Side-chain swaps in a nanobody against an Mrr-like domain protein

The target is the restriction system protein Mrr-like N-terminal domain-containing protein from a Crocinitomicaceae bacterium.

Target sequence: MDSREQLQKSLVCMSLKTFIMSVPKQEDAFYPLLDVLAHGKPMWYENMRKRAKEKHFMHLDSIDLIATHSNGQPLLLNRMGWAKINLCIAGFIRTPARDVVQITEAGLAIWKRGTCGWKDLHATAEWQQKMGSEMPK

Starting nanobody, numbered sequentially: EVQLVESGGGLVQAGGSLRLSCAASGSTVSSSQLGWYRQAPGKQRVVVASILDEGDIDYSNSVKGRFTISRDNAKNTVYLQMNSLKPEDTAVYYCWLLTPSGRGYWGQGTQVTVSS

All structures and binding changes here are computed predictions, not measurements.

1. What affinity change is expected from Q33P+G102A? In the starting nanobody, our first parent, CDR1's Q33 hydrogen-bonds to target Q26 and N86 and rests against W82, while CDR3's G102 backbone bonds to target K130. A large decrease is predicted, with no reliable placement. Proline cannot make glutamine's hydrogen bonds, but either swap could be responsible.

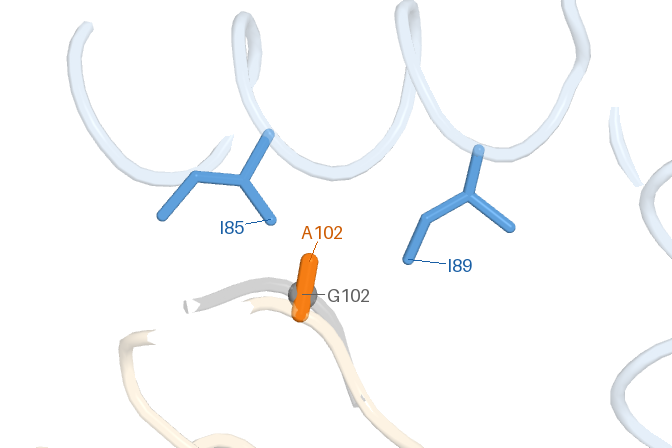
G102A on the parent's pose near target I85 and I89, with the old residue gray, the new orange and the target blue. The close-ups each come from a single predicted structure, whose polar contacts are dashed; the text goes by what most predictions agree on, which may be fewer bonds.

2. Does R103W, replacing a CDR3 arginine that grazes target K130 and E134, bind less or more avidly? Less avidly, by prediction. The tryptophan finds no lasting partner, and binder Y37 loses target M131. The bulky ring apparently has nowhere useful to sit.

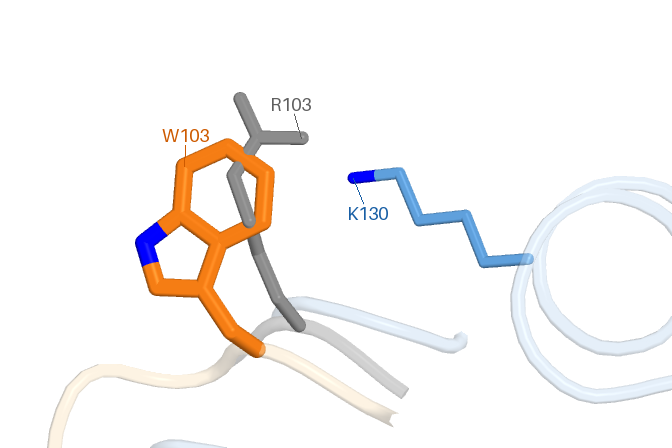
R103W beside target K130.

3. Does T28I+G104A gain or lose affinity? CDR1's T28 has no stable target contact, and CDR3's G104 brushes target K130 and E134. The mutant gains greatly in predicted affinity and becomes the parent. I28 stays unengaged and A104 just reaches target M131, but binder Y37, V47 and L52 pick up target W127, H122 and W82, respectively, as some other CDR2 contacts lapse. The nanobody seems to settle differently, though neither swap can be credited alone.

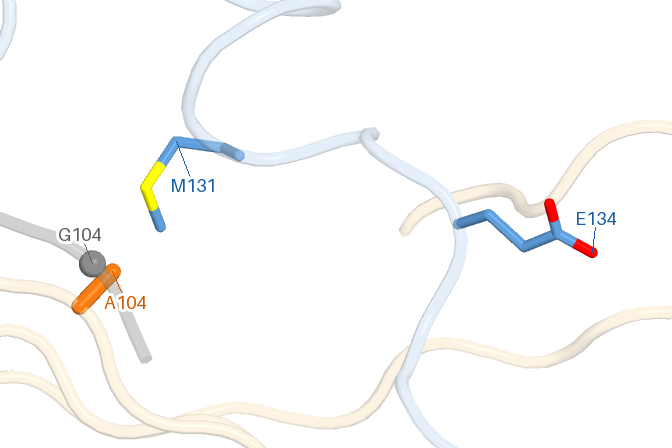
G104A with target M131 and E134.

4. Does S31Y+D56S hold the target more firmly? CDR1's S31 skims target W82, while CDR2's D56 touches target K25, bonds to Q26's backbone and forms a salt bridge with R79. No, less firmly, the prediction says. Both new residues make only glancing contact, and binder D53 also loses its bridge to target R79. Removing a negative charge beside two basic residues is a plausible cause.

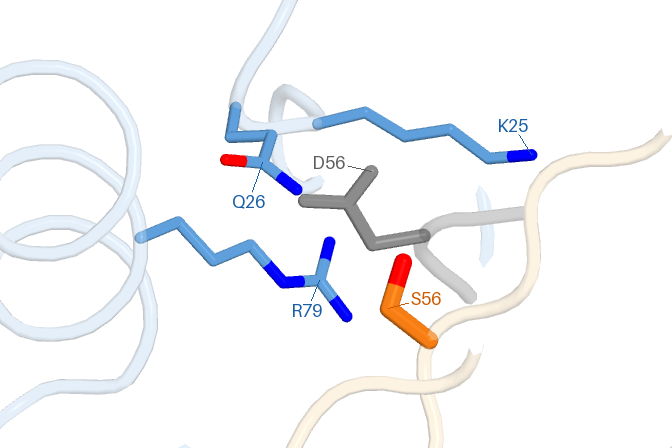
D56S with target K25, Q26 and R79.

5. Which way does affinity move with D56E, which lengthens that same acid beside target K25, Q26 and R79? Predicted affinity stays about put, and the parent is kept. E56 pairs with target K25 instead of R79, while binder D53 trades its R79 bridge for bonds to target N78 and W82. This patch seems to accept an acid in more than one arrangement.

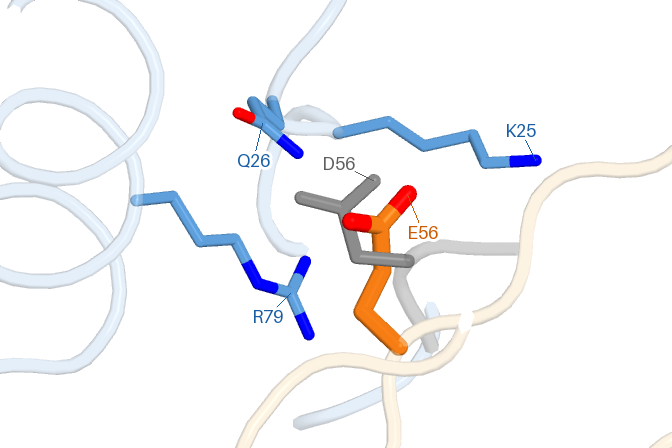
D56E with target K25, Q26 and R79.

6. Is binding preserved in E54D+D58P? In CDR2, E54 lightly touches target I20 and M21, and D58 lies against target W118, near the like-charged E27. No, predicted binding falls sharply. D54 takes over binder D53's bridge to target R79, P58 still meets target W118, and binder L52 loses target W82. Proline may strain the backbone, or the shorter acid may pull the loop aside.

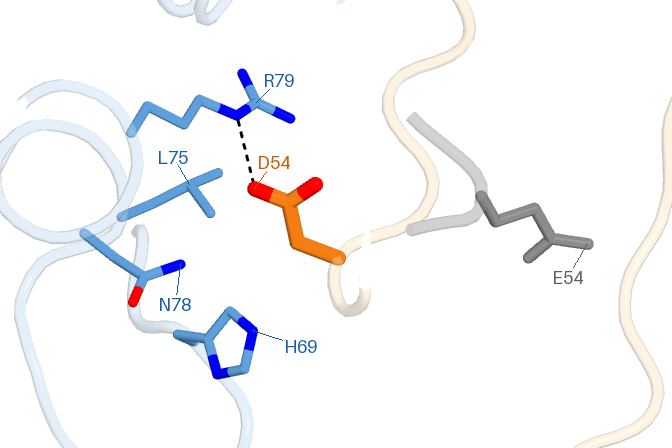
E54D near target H69, L75, N78 and R79, with the parent laid onto the mutant's pose.

7. What change is expected from L52G+L98Y? CDR2's L52 nestles against target Q26, R79 and W82, and CDR3's L98 against target W82 and I89. A large decrease is computed, and no convincing complex emerges. Glycine probably leaves a hole, while tyrosine may crowd a space that suits leucine.

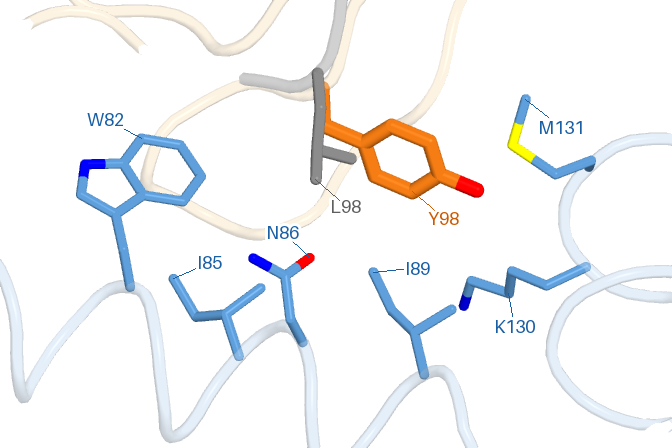
L98Y among target W82, I85, N86, I89, K130 and M131.

8. Does D58E, extending the acid that rests on target W118 near E27, bind less or more avidly? Much less avidly, by prediction. E58 keeps the unfavorable neighboring charge but leaves target W118, and binder L52 shifts there from target W82. The extra length seems to disturb packing without relieving repulsion.

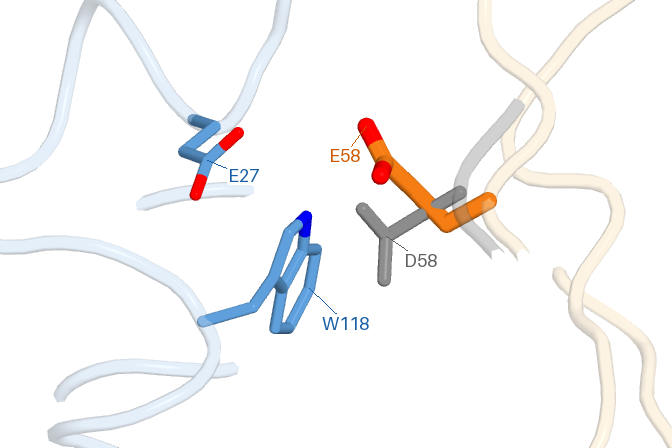
D58E with target E27 and W118.

9. Does D58M+G102D gain or lose affinity? Binder D58 contacts target W118, and G102's backbone bonds to target K130. Predicted affinity drops steeply. Yet both contacts survive, the repulsion from target E27 disappears, and D102 adds a salt bridge to target K130. The contacts don't explain this result.

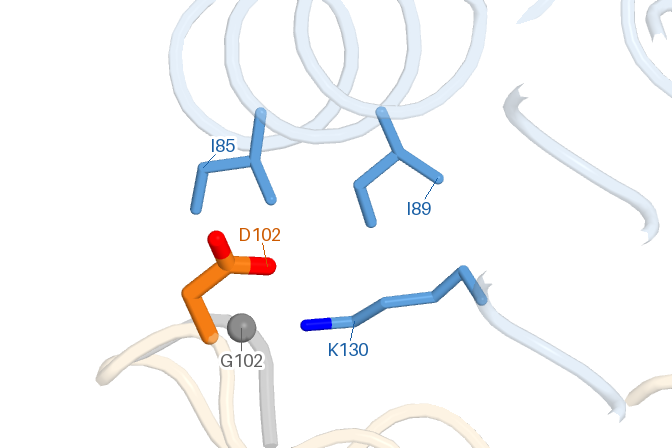
G102D with target I85, I89 and K130.

10. Does L52M, changing the leucine against target Q26, R79 and W82, give a firmer hold? No, the modelled hold is far weaker. M52 keeps target Q26 and W82 but loses R79, and binder D53's salt bridge goes too. Leucine's branched shape probably matters as well as its hydrophobicity.

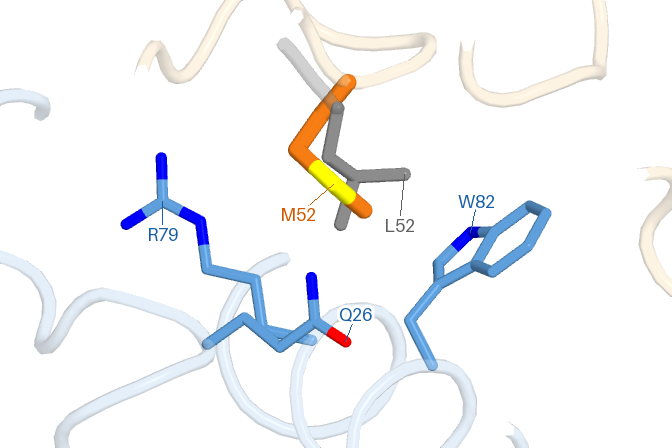
L52M with target Q26, R79 and W82.

11. Which way does affinity move with Q33L+L52W? Both original residues touch target W82, and Q33 also bonds to target Q26 and N86. Predicted affinity moves far downward. L33 retains target W82 but cannot make those bonds, while W52 reaches target H69 and N78 instead of Q26 and R79. Lost polarity and added bulk may both contribute.

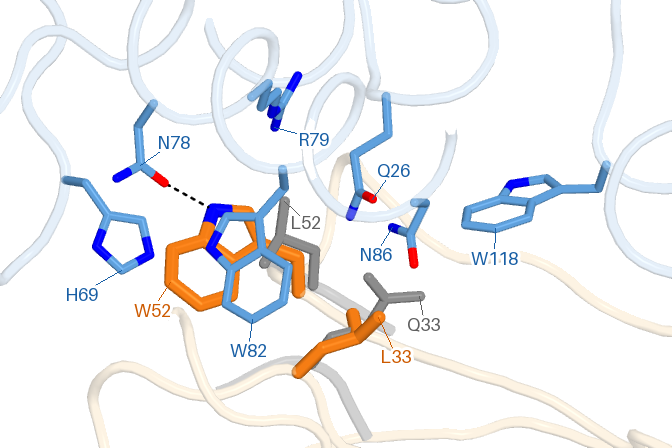
Q33L+L52W among target Q26, H69, N78, R79, W82, N86 and W118.

12. Is binding preserved with V29I, at a CDR1 position lacking any regular target contact? Yes, predicted binding is essentially preserved, and the parent stays. I29 also finds no partner, which likely explains the tolerance, although binder Y37 slips off target M131.

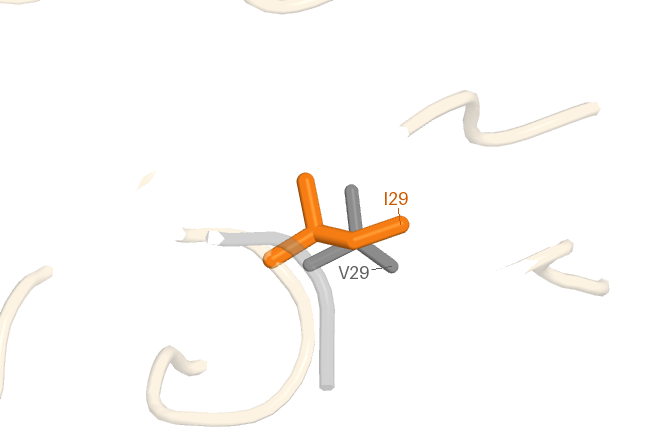
V29I, with no target residue near enough to draw.

13. What change is expected from Q33E, at the glutamine that contacts target Q26, W82 and N86? An increase in affinity is predicted, and this mutant becomes the parent. E33 keeps the same partners, and binder W106 gains a bond to target M131's backbone. Glutamate has nearly glutamine's shape, and its charge may strengthen the hydrogen bonds it accepts from the target's amides.

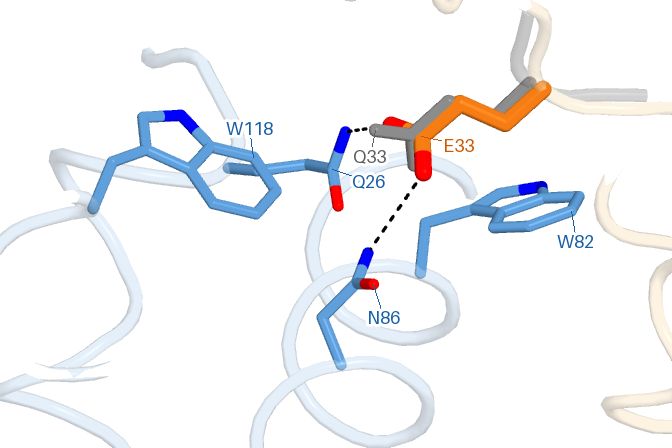
Q33E with target Q26, W82, N86 and W118.

14. Does G55S, at a CDR2 glycine skirting target I20, M21, K25 and R79, bind less or more avidly? About equally, by prediction, so the parent stands. Serine remains at the fringe, where there seems to be room, though binder A104 and W106 each lose a contact with target M131.

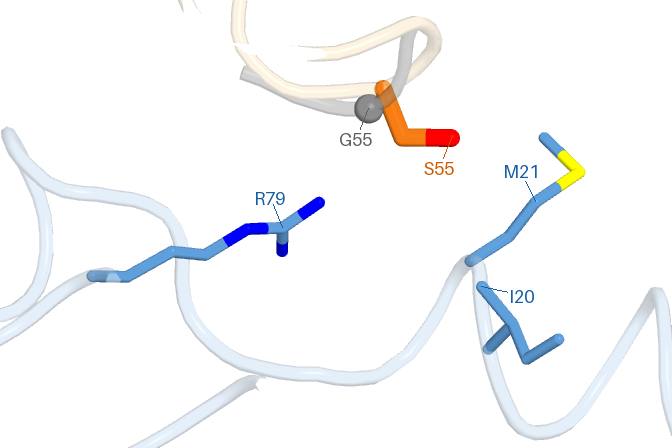
G55S with target I20, M21 and R79.

15. Does S31T+E33Q gain or lose affinity? Binder S31 grazes target W82, and E33 bonds to target Q26 and N86. It loses predicted affinity. Both positions keep their contacts, but binder Y37 loses its bond to target W127. This fits a preference for glutamate at 33, although T31 may share the blame.

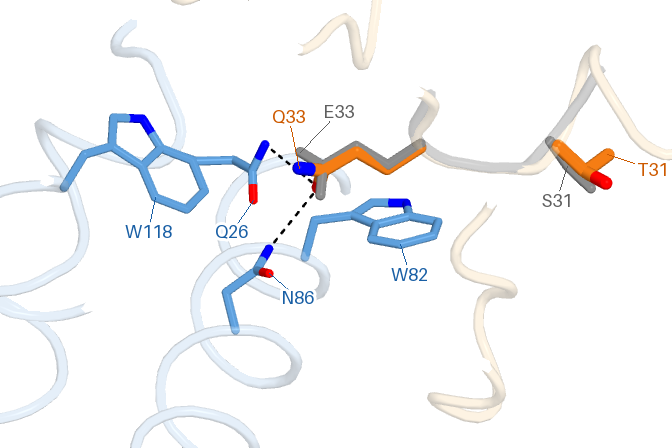
S31T+E33Q with target Q26, W82, N86 and W118.

16. Does L52S+D53L hold the target more firmly? Binder L52 sits against target Q26, R79 and W82, and D53 pairs with that same arginine. No, the predicted hold is much weaker, with no dependable binding position. Putting a polar residue at a packing site and a greasy one beside a charge likely mismatches both.

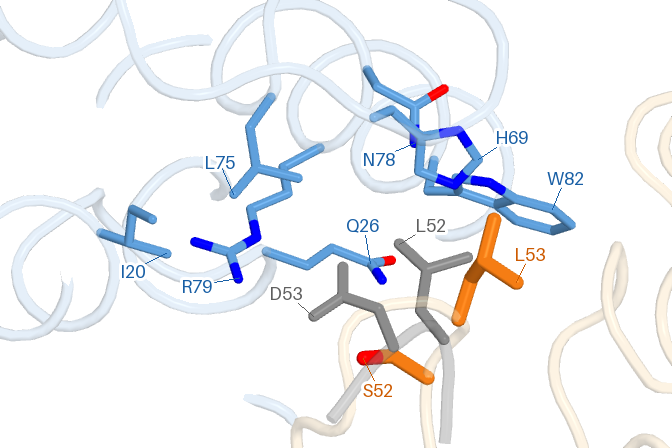
L52S+D53L among target I20, Q26, H69, L75, N78, R79 and W82.

17. Which way does affinity move with D56N+A104R? Binder D56 engages target K25, Q26 and R79, and A104 now leans on target M131. It moves sharply downward in the prediction, and the mutant's placement is uncertain. Asparagine lacks the charge for a salt bridge, and arginine may be too large for alanine's niche.

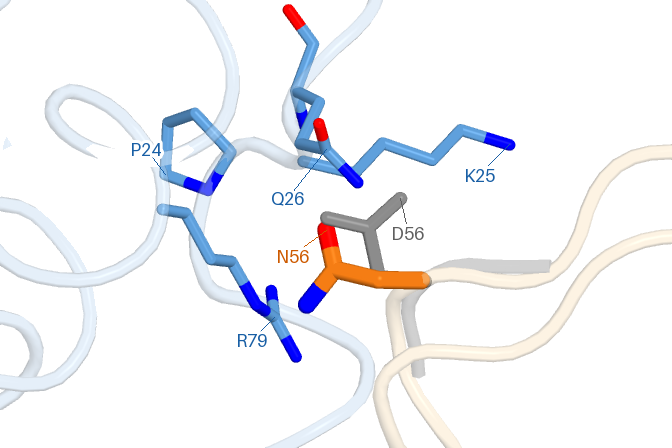
D56N on the parent's pose, with target P24, K25, Q26 and R79.

The best design overall is T28I+Q33E+G104A, predicted to bind far better than the starting nanobody.

Final sequence: EVQLVESGGGLVQAGGSLRLSCAASGSIVSSSELGWYRQAPGKQRVVVASILDEGDIDYSNSVKGRFTISRDNAKNTVYLQMNSLKPEDTAVYYCWLLTPSGRAYWGQGTQVTVSS

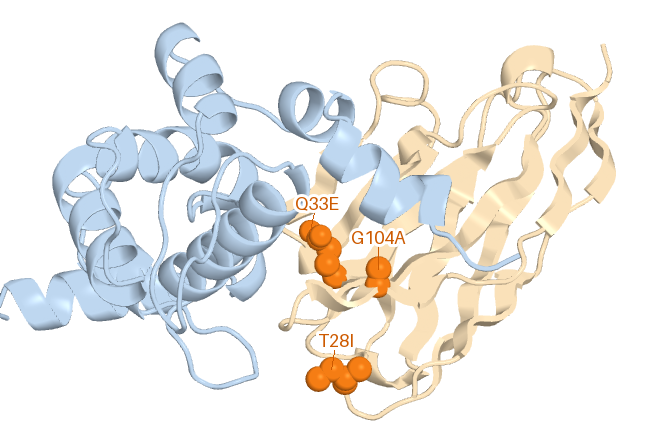
The final complex, with the target pale blue, the binder pale orange and the changed side chains as orange spheres.

So what does this target want? The predictions favor a close fit around target W82, supplied by binder E33, L52, L98 and P100. Glutamate at 33, bonding to target Q26 and N86, is the only swap that helps when tested alone. Leucine looks best at 52, where even methionine fares badly.

They also favor acids at binder 53 and 56, facing the target's basic K25 and R79 patch, with either acid tolerated at 56. Aspartate is preferred at binder 58, against target W118, despite the nearby negative charge. Around target M131 and M135, the interface relies on the binder's aromatic Y37, Y94, W96 and W106, along with R45 and a small A104, whose benefit is seen only together with I28.

The predictions argue against reshaping binder 52, replacing D58, removing the charge at 53 or 56, or putting tryptophan at 103. Keeping binder G102 also looks prudent, though the evidence there, as for charge removal, comes from paired swaps. Modest changes at peripheral binder positions 29 and 55 make little predicted difference.